# Designing a minibinder against a DUF306 domain-containing protein

The target is a DUF306 domain-containing protein from Rhodobacterales, possibly a single domain of it.

Target sequence: MASTTAASFDGAWIVEKVQDVDLAQFEDLRFDFDGGTLYGSSPCRSFTTTFGPGMETIMFSPLQIGGGLCDEATMIAERDFLQQIGLVNRMELTGGGQLVMYNFDTPLLWAKRLEE

Starting binder sequence: SLKNYMLTLILKGPSDKLDKIYEKFFEKQKELNEKHRKEIVFSPGLLYHYDDGSGAYEVTIPKKVKKDFKKALEEIIKESGIKDLKLEEEEVKN

The two are predicted to dock like this:
Amino acid sequence: MASTTAASFDGAWIVEKVQDVDLAQFEDLRFDFDGGTLYGSSPCRSFTTTFGPGMETIMFSPLQIGGGLCDEATMIAERDFLQQIGLVNRMELTGGGQLVMYNFDTPLLWAKRLEE
Amino acid sequence: SLKNYMLTLILKGPSDKLDKIYEKFFEKQKELNEKHRKEIVFSPGLLYHYDDGSGAYEVTIPKKVKKDFKKALEEIIKESGIKDLKLEEEEVKN
């Protein structure tokens, strides 16, 4: 069951893993949630999206992606990464405080909270 | 894998034209998502703005709903009167 408040996700997160995307060559990717807004980094660029609570699923608004250019391999990895984000329709906090993003029951992305 | 059943539709054109139309696409995406909800993984779309003033709006969808989705997008483009938008399709790579 998804969280009943958007504030449950608020704060900064470091992306640990994305299904079918190799992130080992990149510096840590960061997500920042502020209410119903997500500001994210990707391998080359950044993106912004919004979401509202659904009854069982969420729906991101179209991801707004801007920024400069990188080498071709980085941009290919970025497109793969953003395509996975674009399939997300559900998010949960695990009992251990990990963020997991899903397409229905298929997990796509795992992140840990960044403590200051 | 989820990707074996998916394709990407890509609407290419000037960023300022894409900015005028992508929300109508998204509204239609939500309608089709509800129509097909038991069968469908719907993406919200990826709106790219490139530095040269061009852009793309990409939507990754299940192959089995391609006909409905593509028809709806083509109708929106036609009704908009915007002539410098190009709709392409691409297989999702693993």

None of these binders has been made or tested, so every structure and binding effect here is a prediction.

## Mutant 1: L46E/D51P

In the starting binder, L46 on strand 2 rests against target L63, I65, L82 and Q83, while loop residue D51 grazes target G67 and G68. The mutant scores above the start and becomes the current lead, carrying both substitutions forward.

E46 retains the contacts with L63, I65 and L82, P51 meets target L69, and binder P44 replaces binder Y57 against target P62. Glutamate's methylene groups may cover the hydrophobic patch while proline adds a nonpolar contact, but their contributions cannot be separated.

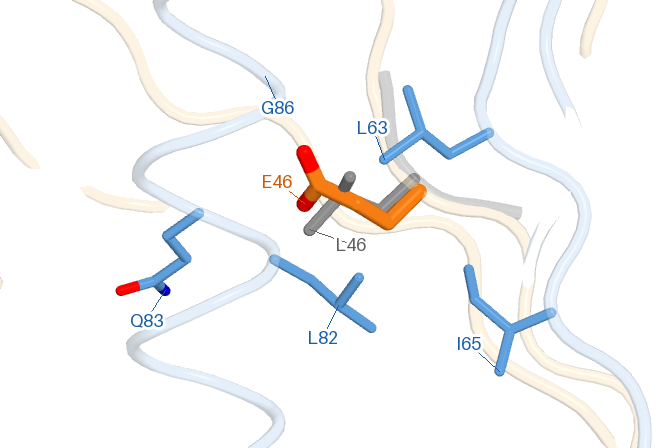
L46E beside target L63, I65, L82 and Q83, with the old side chain gray, the new one orange and target residues blue. Each close-up shows one of several predicted models, with close polar atoms joined by dashes; the text goes by what most predictions agree on, which may be fewer bonds.

## Mutant 2: Y48E/Y50E

Both tyrosines lie on binder strand 2, where Y48 leans on target I65 and L82 and Y50 brushes target R45 and L69. This pair scores far below the current lead.

The binder can no longer be placed reliably on the target. Losing aromatic cover over a hydrophobic patch is a plausible cause, as is crowding negative charges near binder E46.

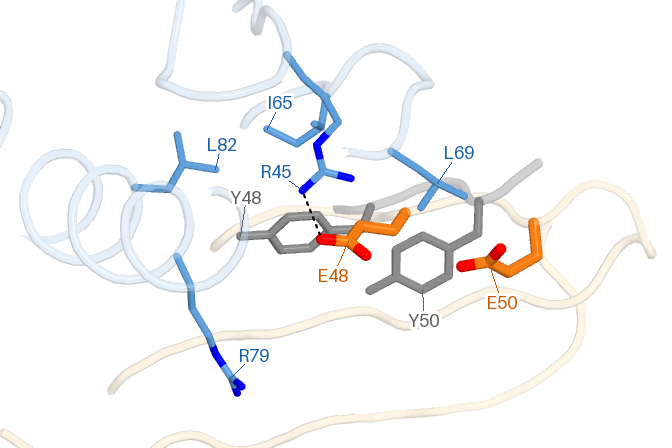
Y48E/Y50E with target R45, I65, L69, R79 and L82.

## Mutant 3: P44Y

P44, in the binder loop leading into strand 2, nestles against target F60, S61, P62 and G86. Tyrosine here is predicted to weaken binding greatly.

No dependable bound structure emerges. Proline is compact and restricts the backbone, so a large aromatic residue probably both overfills the site and loosens the loop.

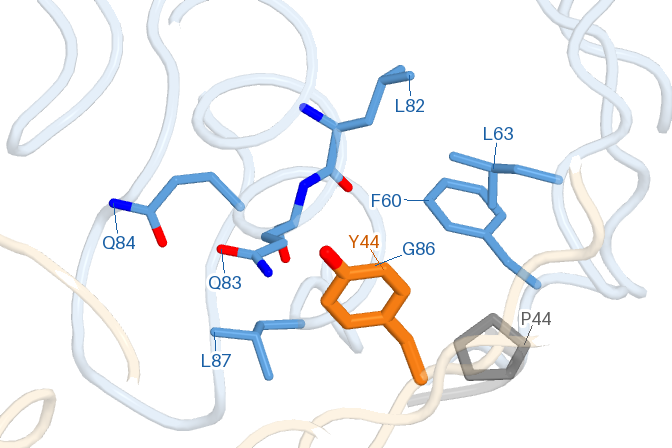
P44Y overlaid on the current lead's pose, near target F60, L63, L82, G86 and L87.

## Mutant 4: E46T

The binder's E46 lies across target L63, I65 and L82. With threonine in its place, the design scores below the current lead.

T46 keeps L63 and I65 but loses L82. Elsewhere, binder S43 gains target G86 and binder V41 leaves target N103. Although threonine generally suits a strand, it seems too short to span this patch.

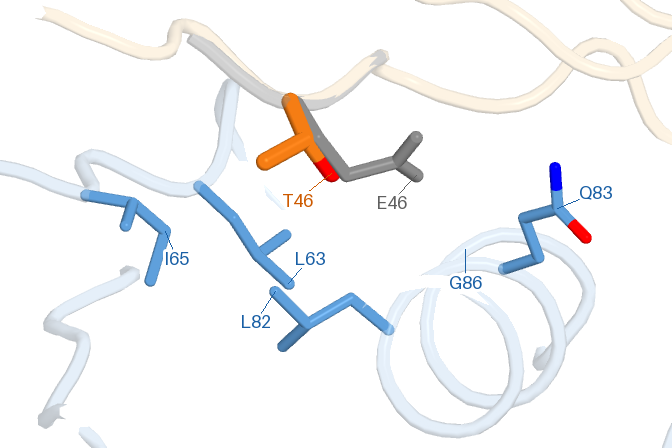
E46T next to target L63, I65 and L82.

## Mutant 5: D19M/E58Q

D19 on binder helix 1 has no consistent target partner, whereas E58 on strand 3 forms a salt bridge with target R79. Together the substitutions are predicted to weaken binding.

Q58 still lies against R79, but a neutral amide cannot form the salt bridge. M19 only skims target Q64, which also gains contacts from binder L47 and H49. The lost charge pair is the likeliest cause, though E58Q is not tried alone.

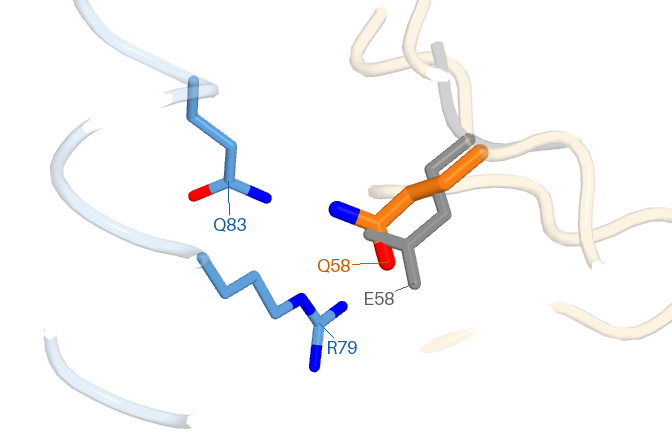
E58Q with target R79 and Q83.

## Mutant 6: K3H/F26V

Near the binder's N-terminus, K3 lightly touches target D80, Q83 and Q84. F26 on helix 1 covers target M59, S61 and P62. The mutant scores far below the current lead.

H3 has no stable contact, and V26 reaches only P62. The binder shifts, with its L2 and V41 leaving target N103 and its E46 leaving target L63. Valine may be too small to support the helix as the ring does, although K3H could contribute.

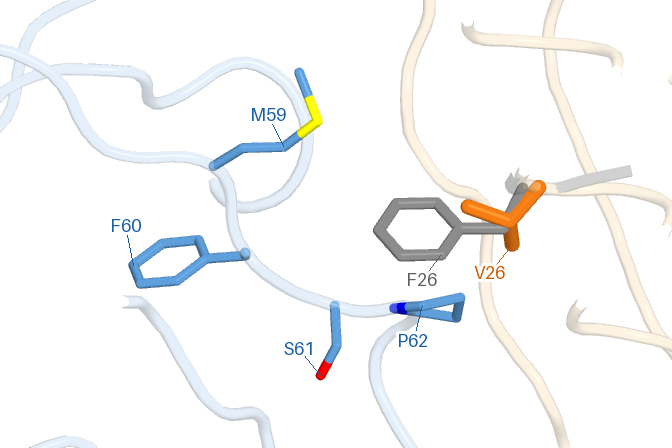
F26V facing target M59, F60, S61 and P62.

## Mutant 7: E46L/H49I

On binder strand 2, E46, which contacts target L63, I65 and L82, reverts to leucine. H49, in marginal contact with target I65 and G67, becomes isoleucine. The prediction is much weaker binding.

L46 touches target L63, L82 and Q83 but not I65, I49 merely grazes I65, and binder P44 loses target P62. Leucine may seat the strand differently from glutamate, or H49I may be responsible. Added hydrophobicity is evidently no guarantee of improvement, even beside a hydrophobic patch.

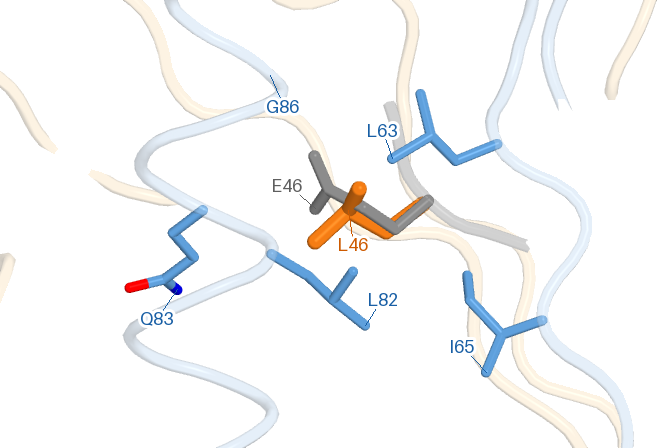
E46L among target L63, I65, L82 and Q83.

## Mutant 8: F26E

The binder's F26, whose ring sits over target M59, S61 and P62, now changes alone. Glutamate scores below the current lead.

E26 makes no lasting target contact, and binder Y22 loses its hydrogen bond to target Q64. Binder L47 gains target P62 and Q64, and binder H49 hydrogen-bonds to Q64, apparently without compensating. A charged group likely prefers water to the largely nonpolar surface that the ring covers.

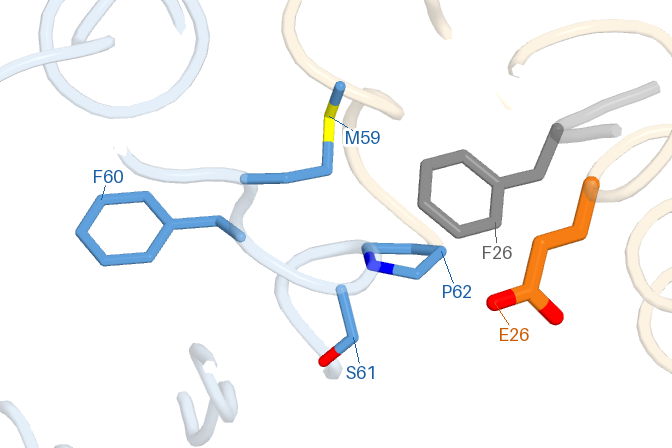
F26E opposite target M59, F60, S61 and P62.

## Mutant 9: Y22K

One turn from F26 on binder helix 1, Y22 rests on target P62 and hydrogen-bonds to target Q64. Lysine is predicted to weaken binding sharply.

K22 makes only glancing contact with either partner, although binder N33 gains target M59 and binder S43 gains target G86. Tyrosine probably suits the site because it combines a flat face for proline with a well-placed hydroxyl, which flexible lysine cannot reproduce.

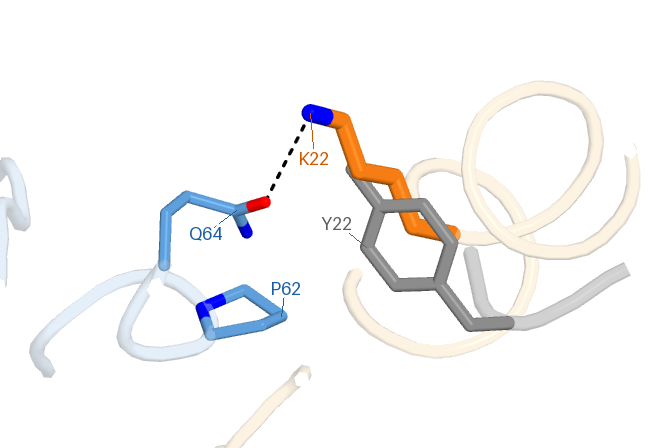
Y22K beside target P62 and Q64.

## Mutant 10: F26R/F42K

Two binder phenylalanines become positively charged: F26, set against target M59, S61 and P62, and loop residue F42, at the fringe of M59. The result scores far below the current lead.

R26 retains only M59, K42 meets target L87, and the binder repositions. Strand 2 gains contacts, but binder Y22 loses its hydrogen bond to target Q64, and binder L2 and V41 leave target N103. Losing the ring at 26 plausibly contributes, given F26E, while the share of F42K is unknown.

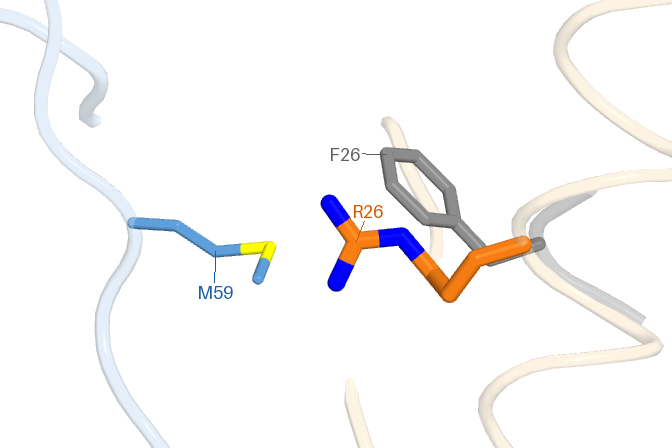
F26R near target M59, with the earlier binder superimposed on the mutant's pose.

## Mutant 11: K3E/F26Y

Binder K3, loosely adjoining target D80, Q83 and Q84, reverses charge, and binder F26, over target M59, S61 and P62, acquires a hydroxyl. This combination is predicted to weaken binding.

Y26 keeps P62 and hydrogen-bonds to the backbone of target F60, but gives up M59 and S61. E3 sits near the likewise negative target D20. Repulsion, a displaced ring or both could outweigh the new hydrogen bond.

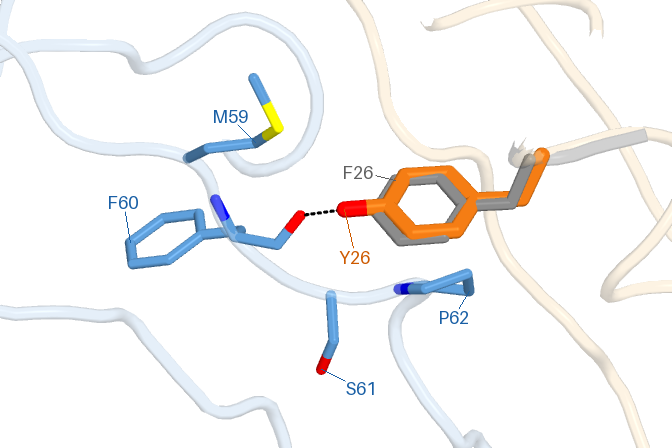
F26Y alongside target M59, F60, S61 and P62.

## Mutant 12: M6E

M6 on binder strand 1 only just reaches target L87. The mutant scores about level with the current lead and is not kept.

E6 has no regular target partner. Binder L2 and Y5 now meet L87, and Y5 hydrogen-bonds to target N103 as binder V41 leaves it. Position 6 appears peripheral enough for its neighbors to absorb the change.

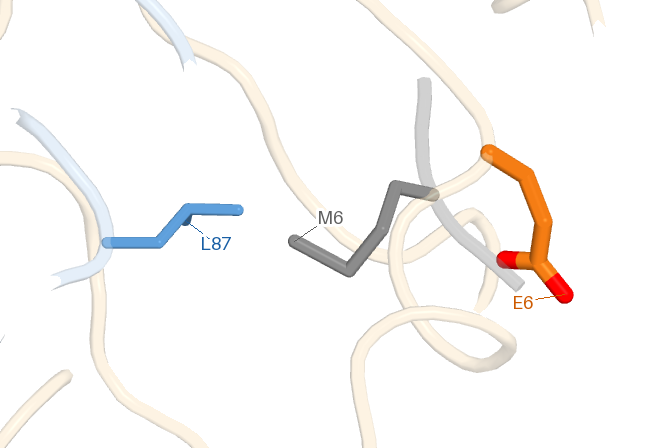
M6E with target L87.

## Mutant 13: V41I

Binder loop residue V41 touches target L87 and N103. Isoleucine leaves predicted binding essentially unchanged, so valine stays.

I41 contacts target N103 and F104, while binder L47 gains target Q64 and binder Y57 regains target P62. The slightly larger side chain seems to trade one hydrophobic partner for another of similar value.

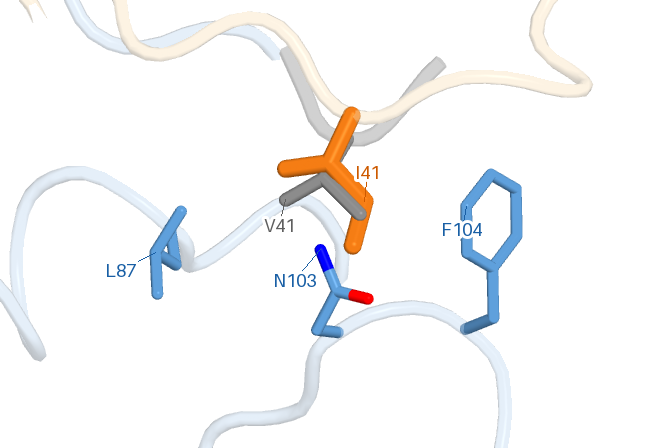
V41I near target L87, N103 and F104.

## Mutant 14: L47V/H49I

L47 ties binder strand 2 to the target through backbone hydrogen bonds with target L63 and I65. Binder H49 brushes target I65 and G67. The double mutant scores below the current lead.

V47 preserves the pairing and adds contact with target Q64, and I49 forms a backbone hydrogen bond with I65. These contacts do not explain the decline. H49I also appears in E46L/H49I, which makes it suspect without isolating it.

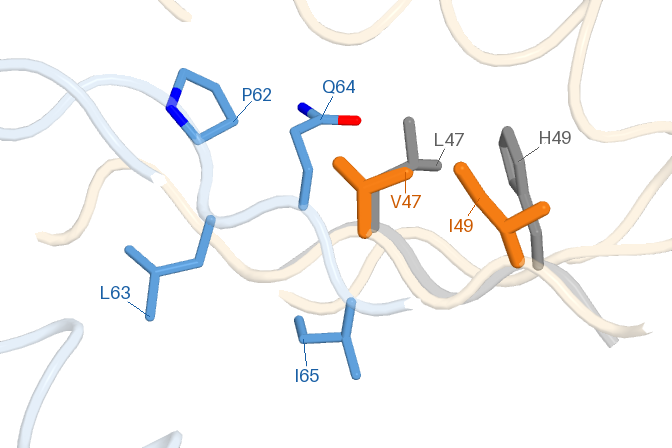
L47V/H49I along target P62, L63, Q64 and I65.

## Mutant 15: I40N/E46A

Binder loop residue I40 skims target F104, and binder E46 spans target L63, I65 and L82. Replacing both is predicted to weaken binding substantially.

N40 sits more closely against F104, but A46 hardly reaches L63 and I65 and loses L82. As with threonine, a short side chain at 46 probably leaves the patch underfilled, though I40N may add a cost.

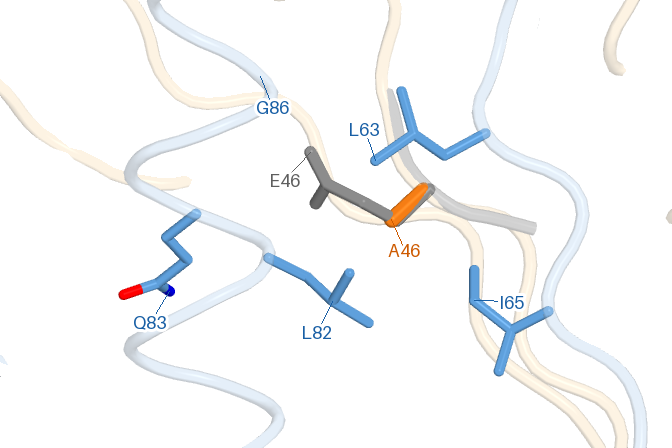
E46A facing target L63, I65 and L82.

## Mutant 16: F42V

In the binder loop before strand 2, F42 has only faint contact with target M59. Valine scores above the current lead, so F42V joins L46E/D51P in a new lead.

V42 itself remains at the edge of M59. Binder N33 gains M59, binder S43 gains target G86, and binder V41 loses target N103. A smaller residue may let the loop and helix settle better. However, Y22K gains the same contacts, so they alone do not ensure improvement.

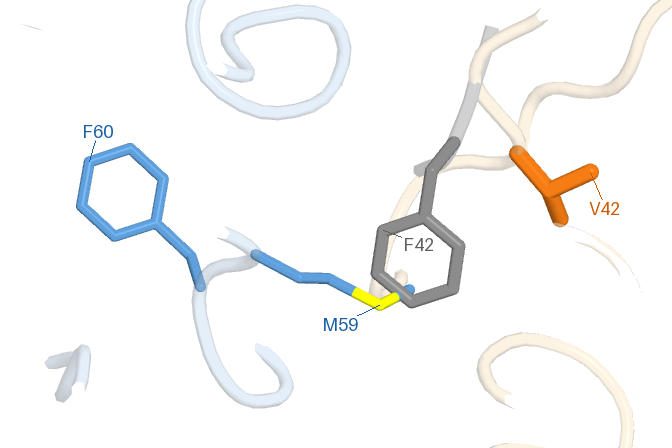
F42V beside target M59 and F60.

## Mutant 17: S43F

In the current lead, loop residue S43 fits against target G86. Phenylalanine here scores far below that lead.

F43 lies on target L87 instead. Binder V41 loses L87, binder Y48 loses target R45, and binder T8 loses its hydrogen bond to target Q83, although binder K3 gains a salt bridge with target D20. Glycine allows a close approach, which a bulky ring likely disrupts.

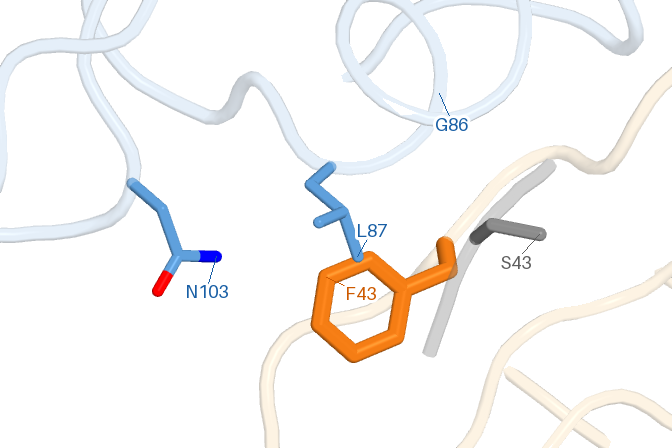
S43F with target G86, L87 and N103.

## Mutant 18: E39K/L47F

Binder loop residue E39 grazes target F104, and the backbone of binder L47 pairs with target L63 and I65. Predicted binding stays about the same, and neither substitution is adopted.

K39 remains marginal, while F47 keeps the pairing and touches target Q64. Binder H49 also hydrogen-bonds to Q64, and binder K3 meets target Q84. Position 47 probably contributes mainly through its backbone, which pairs with leucine, valine or phenylalanine present.

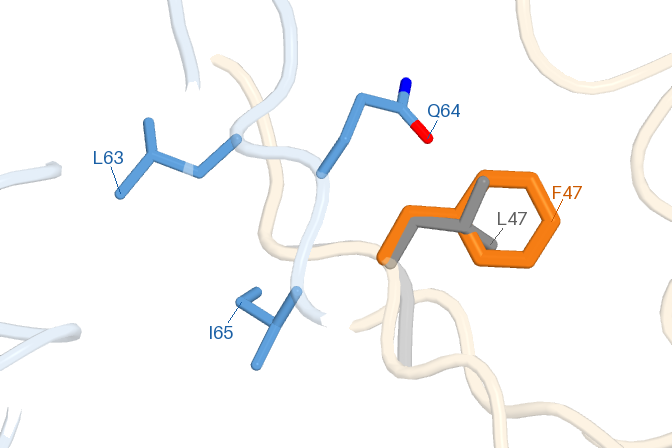
L47F next to target L63, Q64 and I65.

## Mutant 19: S43L/T60A

Binder S43 abuts target G86, and T60 on binder strand 3 lightly contacts target Q83 and L87. The pair is predicted to weaken binding severely.

L43 moves onto L87, and A60 has no persistent contact. Binder V41 again loses L87, binder T8 loses its hydrogen bond to Q83, and binder L2 leaves target N103. The resemblance to S43F suggests excess bulk at 43, without excluding an effect of T60A.

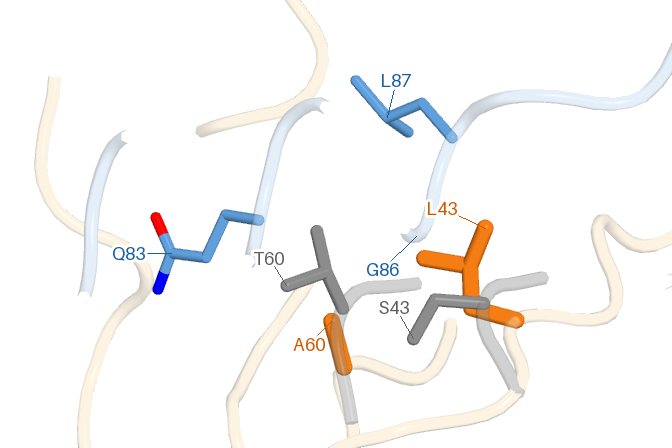
S43L/T60A near target Q83, G86 and L87.

## The resulting design: F42V/L46E/D51P

The best design overall is mutant 16, which carries F42V/L46E/D51P. It scores above the starting binder, and its interface is predicted with confidence.

Final binder sequence: SLKNYMLTLILKGPSDKLDKIYEKFFEKQKELNEKHRKEIVVSPGELYHYPDGSGAYEVTIPKKVKKDFKKALEEIIKESGIKDLKLEEEEVKN

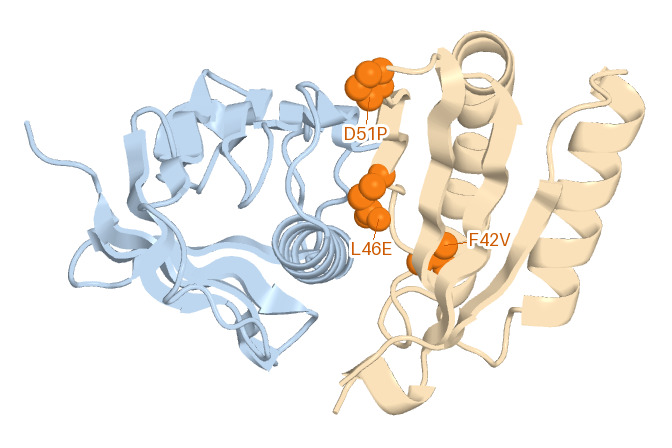
The whole final complex, with the target pale blue, the binder pale orange and the F42V/L46E/D51P side chains as orange spheres.

## What this target wants from a binder

The predictions favor a binder strand paired with the target's, with the backbones of binder G45 and L47 bonded to the target's L63 to I65 segment. Beside this pairing, binder E46 and Y48 cover the hydrophobic patch of target L63, I65 and L82. Glutamate fares best at 46, apparently in part for its reach, and is favored together with P51, which meets target L69.

On binder helix 1, the models prefer aromatic rings: tyrosine at 22 for target P62 and Q64, and phenylalanine at 26 for target M59, S61 and P62. In the binder loop they prefer compact residues, with valine at 42, serine at 43 and proline at 44. Binder E58 and E90 form salt bridges with target R79, so acidic side chains there appear worth keeping.

The predictions argue against bulk at binder positions 43 and 44, a short side chain at 46, and charges replacing the rings at 22 and 26. Less certainly, since the evidence comes from double mutants, they disfavor glutamates at 48 and 50, isoleucine at 49 and loss of the charge at 58. Binder positions 6, 39 and 41 tolerate the substitutions tried, as 47 tolerates phenylalanine, but with no predicted gain.